Engineer: The target is a DUF3558 domain-containing protein from Amycolatopsis, and the binder is a nanobody. What are the two sequences?

Analyst: Residues are numbered sequentially along each chain, not by an antibody scheme.

Target: MDPCSLLDPADRSTAGLNVLGVAKEINGARACDWTVPATFGVTITVDERNGLADLEVARKTATKTKVGGRDALKVADKKAADGTCAVLLGMGEKASVQIDVSNTNFTDTPLACERAVTVAGLAEPKLP

Starting binder: EVQLVESGGGLVQAGGSLRLSCVASGISIINTPMAWYRQPPGNERDWVATIILDKKFYADSVKGRFTVSRDNAKNTLYLQMNSLEPEDTATYYCWDQVRDIWGQGTLVTVSS

Structure prediction before any mutation:
């Protein structure tokens, strides 16, 4: 699955990502990175080997949630307040998609989570 | 401080229509991903609809019959429900996905 295809042009406009995605690889998994200069970045990573239960996330920073009818996790360290937030989407028991947002304003974690939830909602309908 | 309050539920005959409202206070919902879920009697909450800015997403069971919308001036989320069926009987909840805040729900009963 190509992570750059998970956000079409209309999705990118809705998410404020008026840039083209850059394909890359993170720890053997395919990823796509969108960077809005001086504002924020989004990375979508497709992990075809690990479902939500297989992922190592800090339990105190992870919250069970949903995106549409799909099981998900939201990961943010509100105490560290580092301007980042992630949403992890399940793809069956053995695969997952991770959406990471980081803001240039390192203290605005609520905005990072708003952006991550937005991107997750736009990408989710493209997943099996 | 942040509250979501649903209203507009009630008893309606099959084939009828209802419009549900969810009034938000303590936050602006203009840019917030918002959703409707429903809980049929004795069952888990099921996803109904999501609105992200001007994009709208629906569960297959409600496509073509339900419409989610938002009035930014009133800070209110709506669910227009047409062609109601007995299977639509449930308590309907609005949800702020970002803050994980649920309303208390409004009951919709669809009679045969």
């Amino acid at each position: 699955m190509d992570p750059c295809s998970l956000l079409d042009p209309a999705d990118r406009s809705t998410a404020g990502l008026n840039v083209l995605g850059v394909a890359k690889e993170i720890n053997g998994a395919r990823a796509c990175d969108w960077t809005v200069p001086a504002t924020f970045g989004v990375t979508i990573t497709v992990d075809e080997r690990n479902g939500l239960a297989d992922l190592e996330v800090a339990r105190k920073t992870a919250t069970k949630t949903k995106v549409g009818g799909r099981d998900a996790l939201k990961v943010a360290d509100k105490k560290a307040a580092d301007g980042t937030c992630a949403v992890l989407l399940g793809m069956g028991e053995k695969a997952s998609v991770q959406i990471d947002v980081s803001n240039t304003n390192f203290t605005d974690t609520p905005l990072a989570c708003e952006r991550a939830v937005t991107v997750a909602g736009l990408a989710e309908p493209k997943l099996p | 401080e942040v509250q979501l309050v649903e209203s507009g539920g009630g008893l309606v005959q099959a084939g009828g229509s209802l419009r549900l409202s969810c009034v938000a206070s303590g936050i602006s919902i203009i840019n917030t991903p918002m959703a409707w879920y429903r809980q049929p009697p004795g069952n888990e909450r099921d996803w109904v609809a999501t609105i992200i800015l001007d994009k709208k997403f629906y569960a297959d069971s409600v496509k073509g019959r339900f419409t989610v919308s938002r009035d930014n001036a009133k800070n209110t989320l709506y669910l227009q429900m047409n062609s109601l069926e007995p299977e639509d009987t449930a308590t309907y909840y609005c949800w702020d996905q970002v803050r994980d805040i649920w309303g208390q729900g409004t009951l919709v009963t669809v009679s045969s």

Engineer: Where does the binder sit, and how solid is the evidence?

Analyst: It sits where a target helix, roughly Pro110 to Pro125, lies beside strands carrying Thr63 to Val67 and Lys74, with a glycine loop at Gly68 and Gly69. In the binder, CDR1 offers Pro33; CDR2 offers Ile52, Leu53, Lys55 and Phe57; CDR3 offers Trp95, Gln97 and Val98; and the framework adds Tyr37 and Trp47. The structures are models, and every binding effect is predicted by scoring those modelled interfaces, not measured.

Engineer: Start in CDR2, where binder Phe57 lies against target Pro125. Does replacing phenylalanine 57 with tyrosine strengthen binding?

Analyst: No, binding is predicted to get much weaker, so the starting design remains the parent. Phenylalanine rests on Pro125, but the model cannot place the tyrosine with confidence, so there are no new contacts to compare. One possible reason is that the added hydroxyl is a polar group in a nonpolar spot.

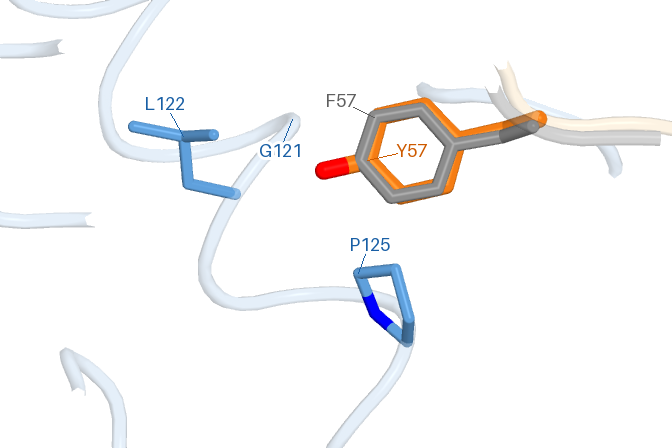
Phenylalanine 57 to tyrosine, with the old side chain in gray, the new one in orange, and target residues Gly121, Leu122 and Pro125 in blue. Here and below, any dashes link polar atoms that lie close in one sampled model; only those that persist from model to model count as bonds in the text.

Engineer: Judge a double variant: isoleucine 30 to serine in CDR1 and leucine 53 to alanine in CDR2. Does binding to the target drop?

Analyst: No, it is predicted to climb, and both replacements enter the parent. Residue 30 has no lasting target contact before or after. Leucine 53 packs against target Thr14, while alanine hardly reaches it. The contact given up was probably worth little, but the contacts don't explain the gain, and the two changes can't be credited separately.

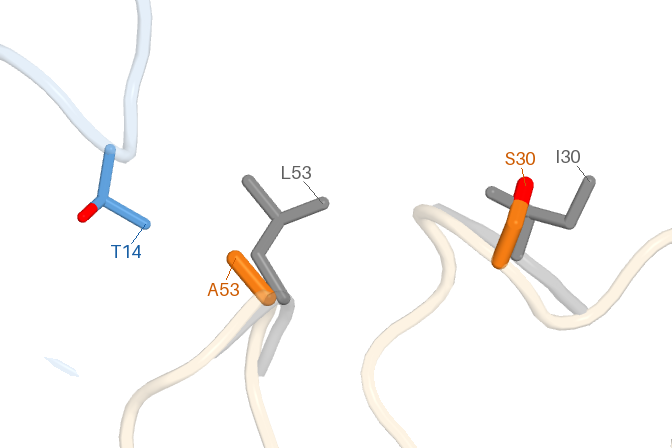
Leucine 53 to alanine and isoleucine 30 to serine, shown with target Thr14.

Engineer: I'm planning another pair: proline 33 to tyrosine in CDR1 and valine 98 to aspartate in CDR3. What happens to binding?

Analyst: Binding is predicted to decrease sharply, and the parent stands. Proline 33 packs on target Val117 and Thr118. Valine 98 packs on Glu114 and Val117, and its backbone hydrogen-bonds to Lys74. Neither new side chain gets a confident placement. Aspartate would bring negative charge close to Glu114, a plausible source of trouble, but the pair doesn't show which replacement does the damage.

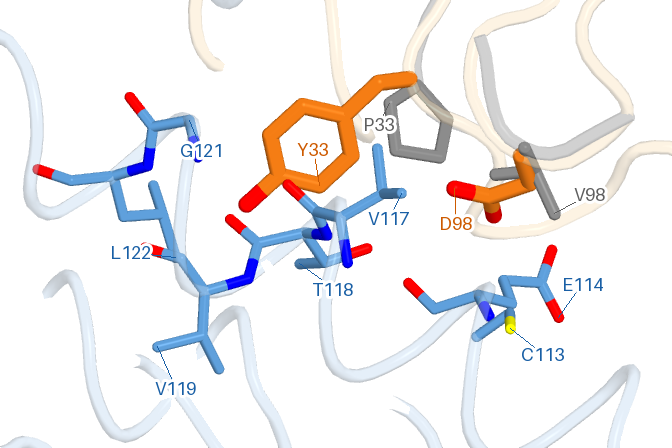
Valine 98 to aspartate and proline 33 to tyrosine, laid onto the earlier design's pose, with target residues Cys113, Glu114, Val117, Thr118, Val119, Gly121 and Leu122.

Engineer: Further along CDR3, aspartate 100 sits near target Thr63. Is aspartate 100 to glutamate harmful or helpful to the complex?

Analyst: Helpful, by prediction, and glutamate joins the parent. Aspartate only grazes Thr63. Glutamate hydrogen-bonds to Thr63, packs on Thr63 and Lys74, and forms a salt bridge with Lys74. The likely reason is reach: the charge is the same, but the side chain is longer. Other contacts shift too. Ile52 now packs on Val117 and Thr118 rather than Leu122, and Trp47 gains Lys66, while Tyr37 loses its hydrogen bond to the Gly68 backbone.

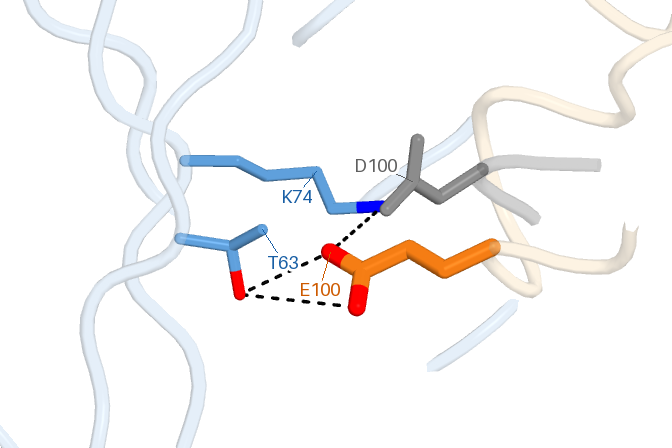
Aspartate 100 to glutamate, shown with target residues Thr63 and Lys74.

Engineer: Back in CDR1, does the serine 28 to aspartate variant lose or gain affinity relative to the parent?

Analyst: It is predicted to gain affinity, and aspartate 28 is carried forward. Neither the serine nor the aspartate makes a steady contact with the target, so the modelled interface offers no explanation for the improvement.

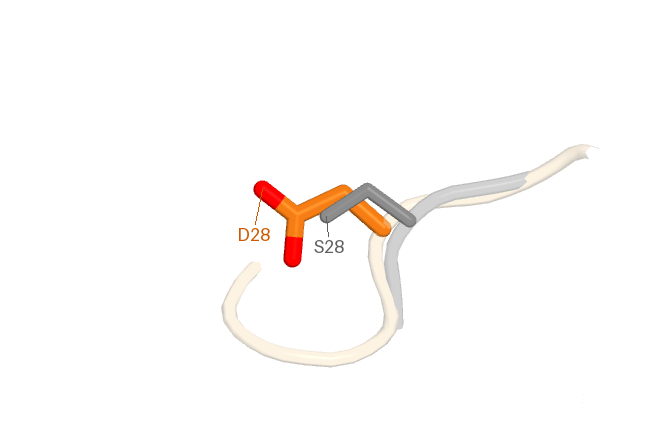
Serine 28 to aspartate, with no target residue close enough to be drawn.

Engineer: Proline 33 again, this time alone: does proline 33 to leucine strengthen binding?

Analyst: No, the prediction is much weaker binding, and proline stays. Both side chains pack on target Val117, so the direct contact survives. Around it, Trp47 loses Lys66, and Ile52 trades Val117 and Thr118 for Leu122. Lys55 gains a salt bridge with Asp11, but that doesn't rescue the variant. Perhaps the bulkier leucine disturbs how its neighbors settle.

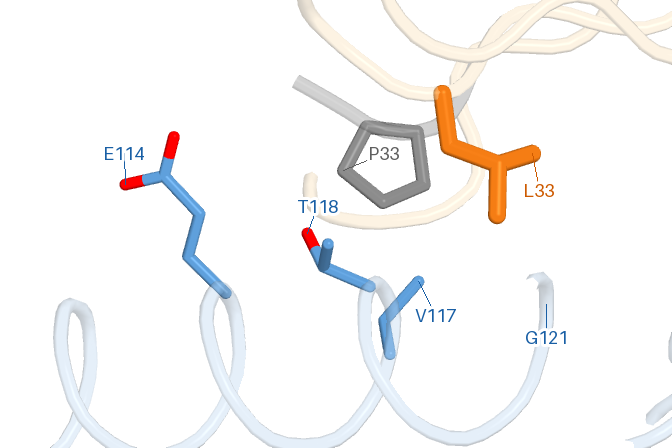
Proline 33 to leucine, shown with target residues Glu114, Val117, Thr118 and Gly121.

Engineer: Judge glutamine 97 to tyrosine, in the middle of CDR3. Does binding drop?

Analyst: No, it is predicted to rise, and tyrosine 97 enters the parent. Glutamine hydrogen-bonds to Thr65 and to the Lys66 backbone, packs on Val117, and uses its own backbone to hydrogen-bond to Lys74. Tyrosine keeps the bond to the Lys66 backbone and the Val117 packing, adds packing on Lys66, and gives up the other two bonds. The broader aromatic surface may more than repay that loss.

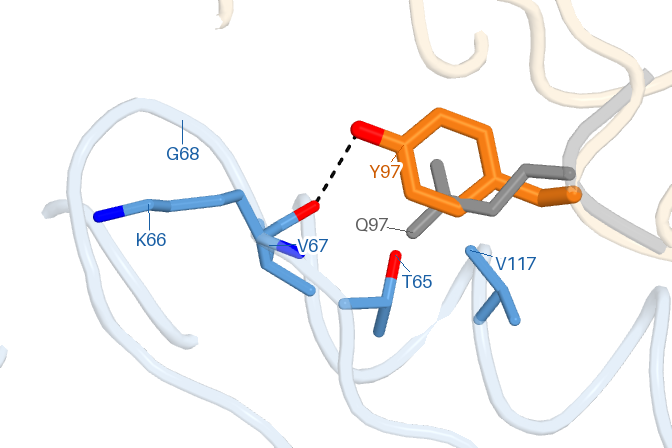
Glutamine 97 to tyrosine, shown with target residues Thr65, Lys66, Val67, Gly68 and Val117.

Engineer: I'm planning phenylalanine 57 to isoleucine, which stays nonpolar but drops the ring. What happens to binding?

Analyst: It is predicted to fall a long way, and phenylalanine stays. In the current parent, phenylalanine 57 packs on Gly68, Gly121 and Pro125; isoleucine keeps only Pro125. Nearby, Ile52 gives up Val117 for Leu122, and Tyr97 loses its hydrogen bond to the Lys66 backbone. Being nonpolar is apparently not enough here, and the ring's wider surface seems to matter.

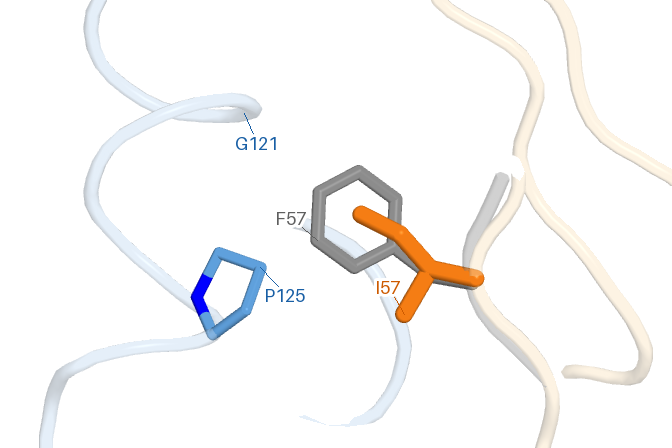
Phenylalanine 57 to isoleucine, with the old binder laid onto the new pose and target residues Gly121 and Pro125 drawn.

Engineer: Is aspartate 54 to serine, also in CDR2, harmful or helpful?

Analyst: Harmful, by prediction, though less severely than the isoleucine variant. Aspartate 54 stays in the parent. Neither side chain makes a steady target contact, so the interface doesn't show why removing this negative charge should cost anything.

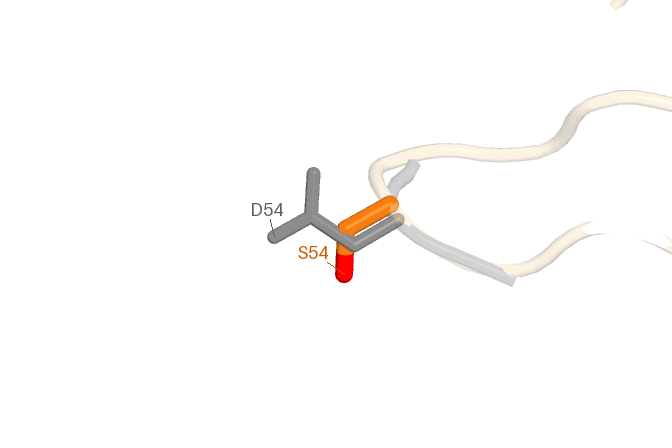
Aspartate 54 to serine, with no target residue close enough to be drawn.

Engineer: Does threonine 32 to valine, in CDR1, lose or gain affinity relative to the parent?

Analyst: Neither: predicted affinity is about the same, and the parent keeps threonine. Both side chains only brush target Glu114. With so little contact at stake, swapping a hydroxyl for a methyl probably has little to act on.

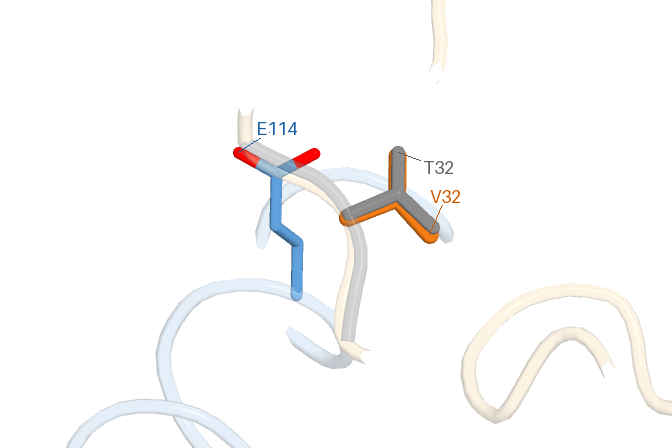
Threonine 32 to valine, shown with target Glu114.

Engineer: Does glutamate 100 to tyrosine strengthen binding?

Analyst: No, binding is predicted to weaken greatly, so glutamate remains. It hydrogen-bonds to Thr63, packs on Thr63 and Lys74, and forms salt bridges with Lys74 and Lys78. Tyrosine has no confident placement. It also lacks the negative charge that pairs with those two lysines, which is the likeliest reason for the loss.

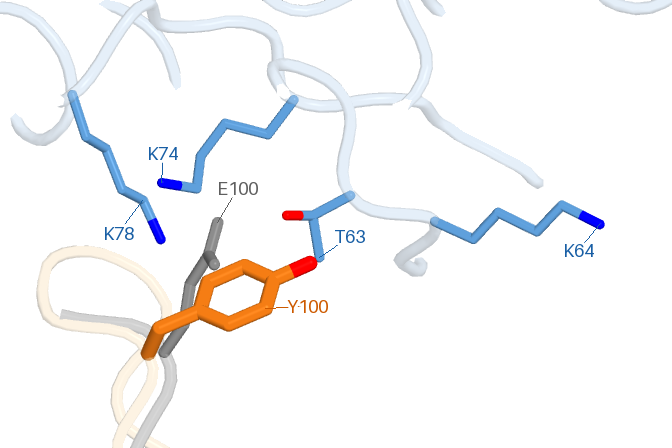
Glutamate 100 to tyrosine, laid onto the earlier design's pose, with target residues Thr63, Lys64, Lys74 and Lys78.

Engineer: Judge valine 98 to leucine, a small increase in size. Does binding drop?

Analyst: Yes, steeply, according to the prediction, and valine stays. Leucine repeats valine's own contacts: packing on Pro110, Cys113 and Glu114, plus the backbone hydrogen bond to Lys74. The differences lie elsewhere, where Ile52 loses Val117 and Phe57 loses Gly121. The extra bulk may push the CDR2 contacts out of place.

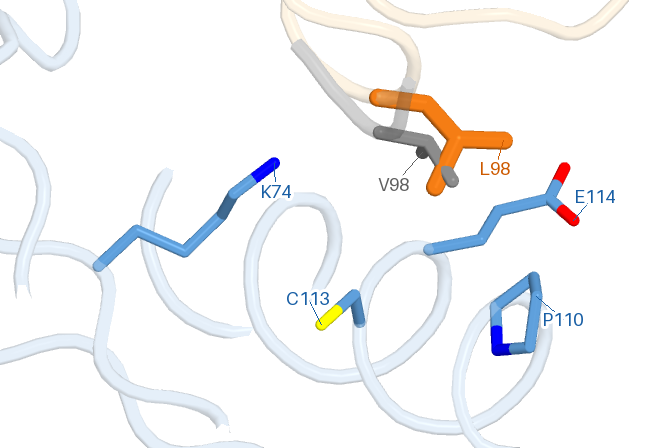
Valine 98 to leucine, shown with target residues Lys74, Pro110, Cys113 and Glu114.

Engineer: I'm planning tyrosine 97 to phenylalanine, which removes only the hydroxyl. What happens to binding?

Analyst: It is predicted to stay put, and the parent keeps tyrosine. Phenylalanine loses the side-chain hydrogen bond to the Lys66 backbone and the packing on Lys66. It still packs on Val117, and the residue's backbone now hydrogen-bonds to Lys74. The ring both residues share probably matters more than the hydroxyl.

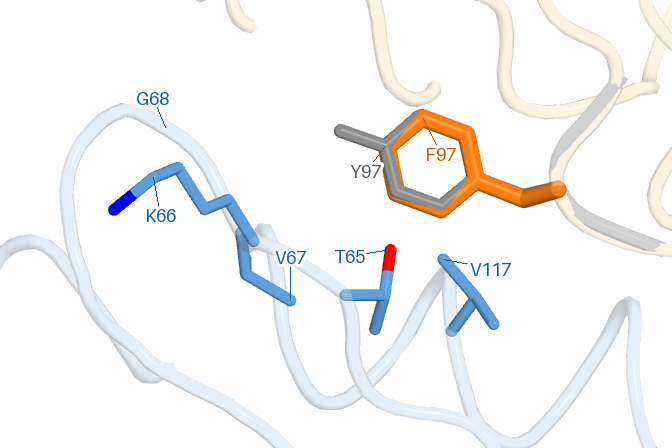
Tyrosine 97 to phenylalanine, shown with target residues Thr65, Lys66, Val67, Gly68 and Val117.

Engineer: Is tyrosine 97 to tryptophan, a larger aromatic, harmful or helpful?

Analyst: Harmful, and the predicted loss is large; tyrosine stays. On paper tryptophan does well: it hydrogen-bonds to Thr65 and the Lys66 backbone and packs on Thr65, Lys74, Val87 and Val117. Binder Arg99 even gains a salt bridge with Glu114. But Trp47 loses its packing on Lys66, and Glu100 loses its hydrogen bond to Thr63. The ring system may simply be too large for its surroundings, and a longer list of contacts is no guarantee of better predicted binding.

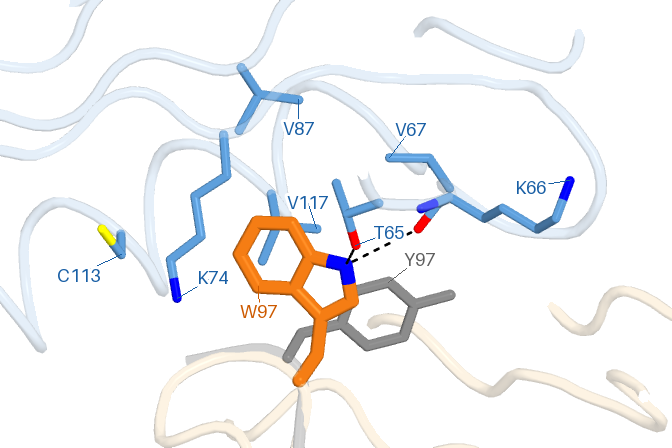
Tyrosine 97 to tryptophan, shown with target residues Thr65, Lys66, Val67, Lys74, Val87, Cys113 and Val117.

Engineer: In CDR1, does asparagine 31 to glutamine lose or gain affinity?

Analyst: Neither, by prediction, and asparagine stays. Each side chain just grazes Glu114. They carry the same amide group, so one extra carbon in a marginal contact plausibly changes little.

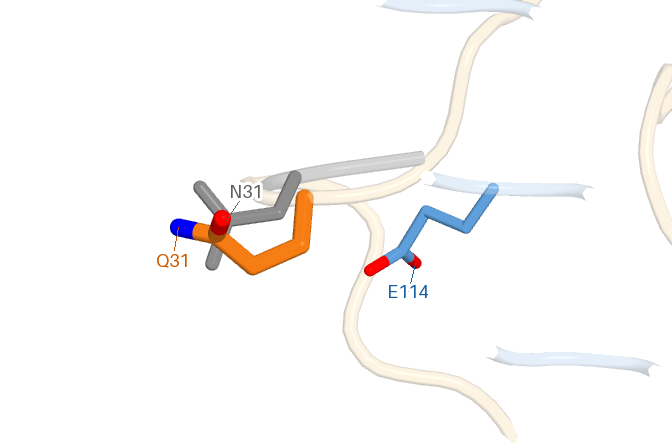
Asparagine 31 to glutamine, shown with target Glu114.

Engineer: Does isoleucine 52 to tryptophan, in CDR2, strengthen binding?

Analyst: No, it is predicted to become far weaker, and isoleucine stays. Isoleucine packs on Val117, Thr118 and Gly121 along the target helix. Tryptophan can't be placed confidently there, perhaps because it is too bulky for the space.

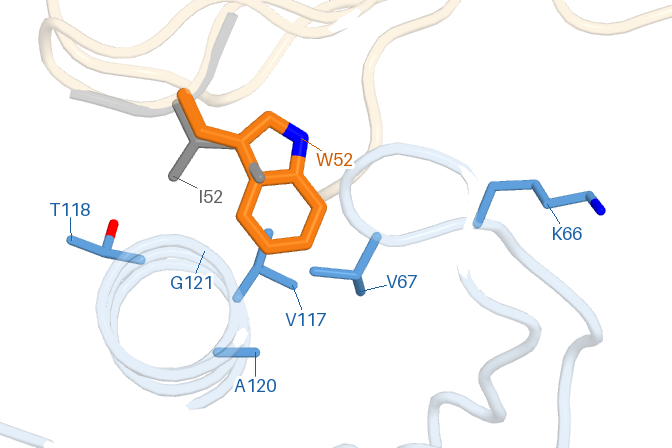
Isoleucine 52 to tryptophan, shown with target residues Lys66, Val67, Val117, Thr118, Ala120 and Gly121.

Engineer: Judge phenylalanine 57 to alanine. Does binding drop?

Analyst: Yes, by a wide margin in the prediction, and phenylalanine stays. Alanine keeps the packing on Gly68 but loses Gly121 and Pro125. The small side chain probably leaves too much nonpolar surface uncovered.

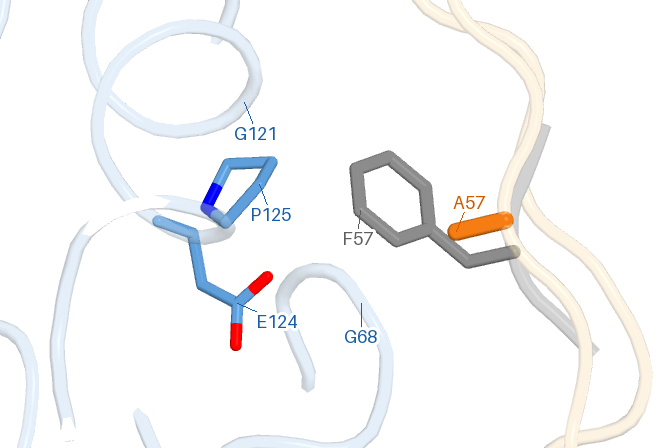
Phenylalanine 57 to alanine, shown with target residues Gly68, Gly121, Glu124 and Pro125.

Engineer: I'm planning to combine threonine 32 to valine with aspartate 54 to serine. What happens to binding?

Analyst: It is predicted to hold about level, so neither replacement is adopted. Valine 32 still only skims Glu114, and residue 54 still has no steady contact. Serine 54 alone was predicted to be worse, yet that penalty doesn't show in the pair. The contacts don't explain the difference.

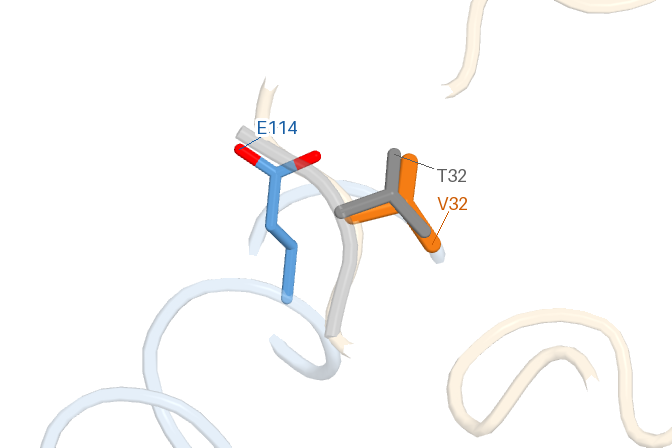
Threonine 32 to valine, from the variant that also carries aspartate 54 to serine, shown with target Glu114.

Engineer: Is the pair aspartate 54 to threonine and phenylalanine 57 to tyrosine harmful or helpful?

Analyst: Harmful, with a large predicted loss, and the parent is unchanged. Aspartate 54 has no steady contact to lose, whereas phenylalanine 57 packs on Gly68, Gly121 and Pro125. Neither new residue is placed confidently. Tyrosine 57 alone also did badly in the starting design, which fits this result, but the share due to threonine 54 is unknown.

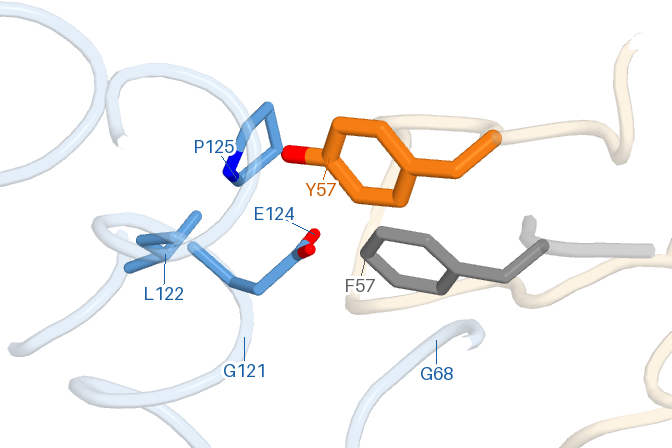
Phenylalanine 57 to tyrosine, from the variant that also carries aspartate 54 to threonine, shown with target residues Gly68, Gly121, Leu122, Glu124 and Pro125.

Engineer: Which design is the overall best?

Analyst: The parent as it now stands, with serine 30, alanine 53, glutamate 100, aspartate 28 and tyrosine 97. It is predicted to bind far better than the start, and its modelled interface is confident, though real binding remains unknown.

Final binder: EVQLVESGGGLVQAGGSLRLSCVASGIDISNTPMAWYRQPPGNERDWVATIIADKKFYADSVKGRFTVSRDNAKNTLYLQMNSLEPEDTATYYCWDYVREIWGQGTLVTVSS

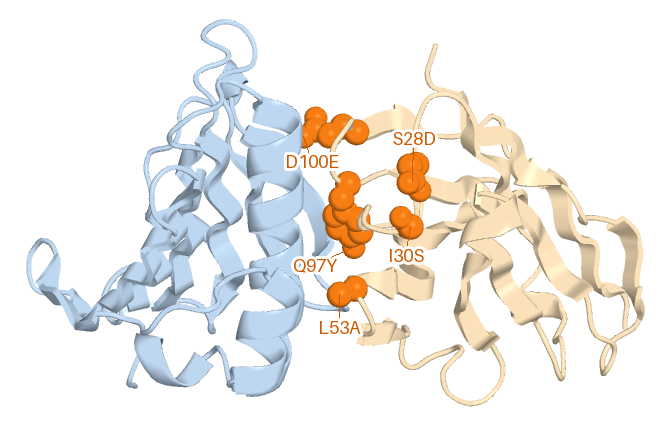
The whole final complex, with the target in pale blue, the binder in pale orange, and the side chains that differ from the start as orange spheres.

Engineer: What does this target want from a binder?

Analyst: The predictions favor a snug nonpolar core with a negative charge at its edge. At 57, phenylalanine covers Gly68, Gly121 and Pro125; tyrosine, isoleucine and alanine all fare far worse. At 52, isoleucine suits the helix and tryptophan does not. Compact residues are favored at 33 and 98: leucine is strongly disfavored at both, while tyrosine 33 and aspartate 98 failed only as a pair, so their separate effects are unknown.

At 97, a single aromatic ring is favored over glutamine. Tyrosine and phenylalanine are about equal, and tryptophan is to be avoided. At 100, the target's Lys74 and Lys78 call for an acid with reach, so glutamate is preferred to aspartate, and tyrosine loses badly.

Some lessons are looser. Aspartate 28 helps without a visible contact, and serine 30 and alanine 53 help as a pair. Positions 31 and 32 tolerate the changes tried. Aspartate 54 is the safer choice, though the evidence is mixed. Trp47 and Lys55 also touch the target, but no replacement tests them. Above all, check how a new side chain affects its neighbors: several variants kept or even added contacts of their own and were still predicted to bind far worse.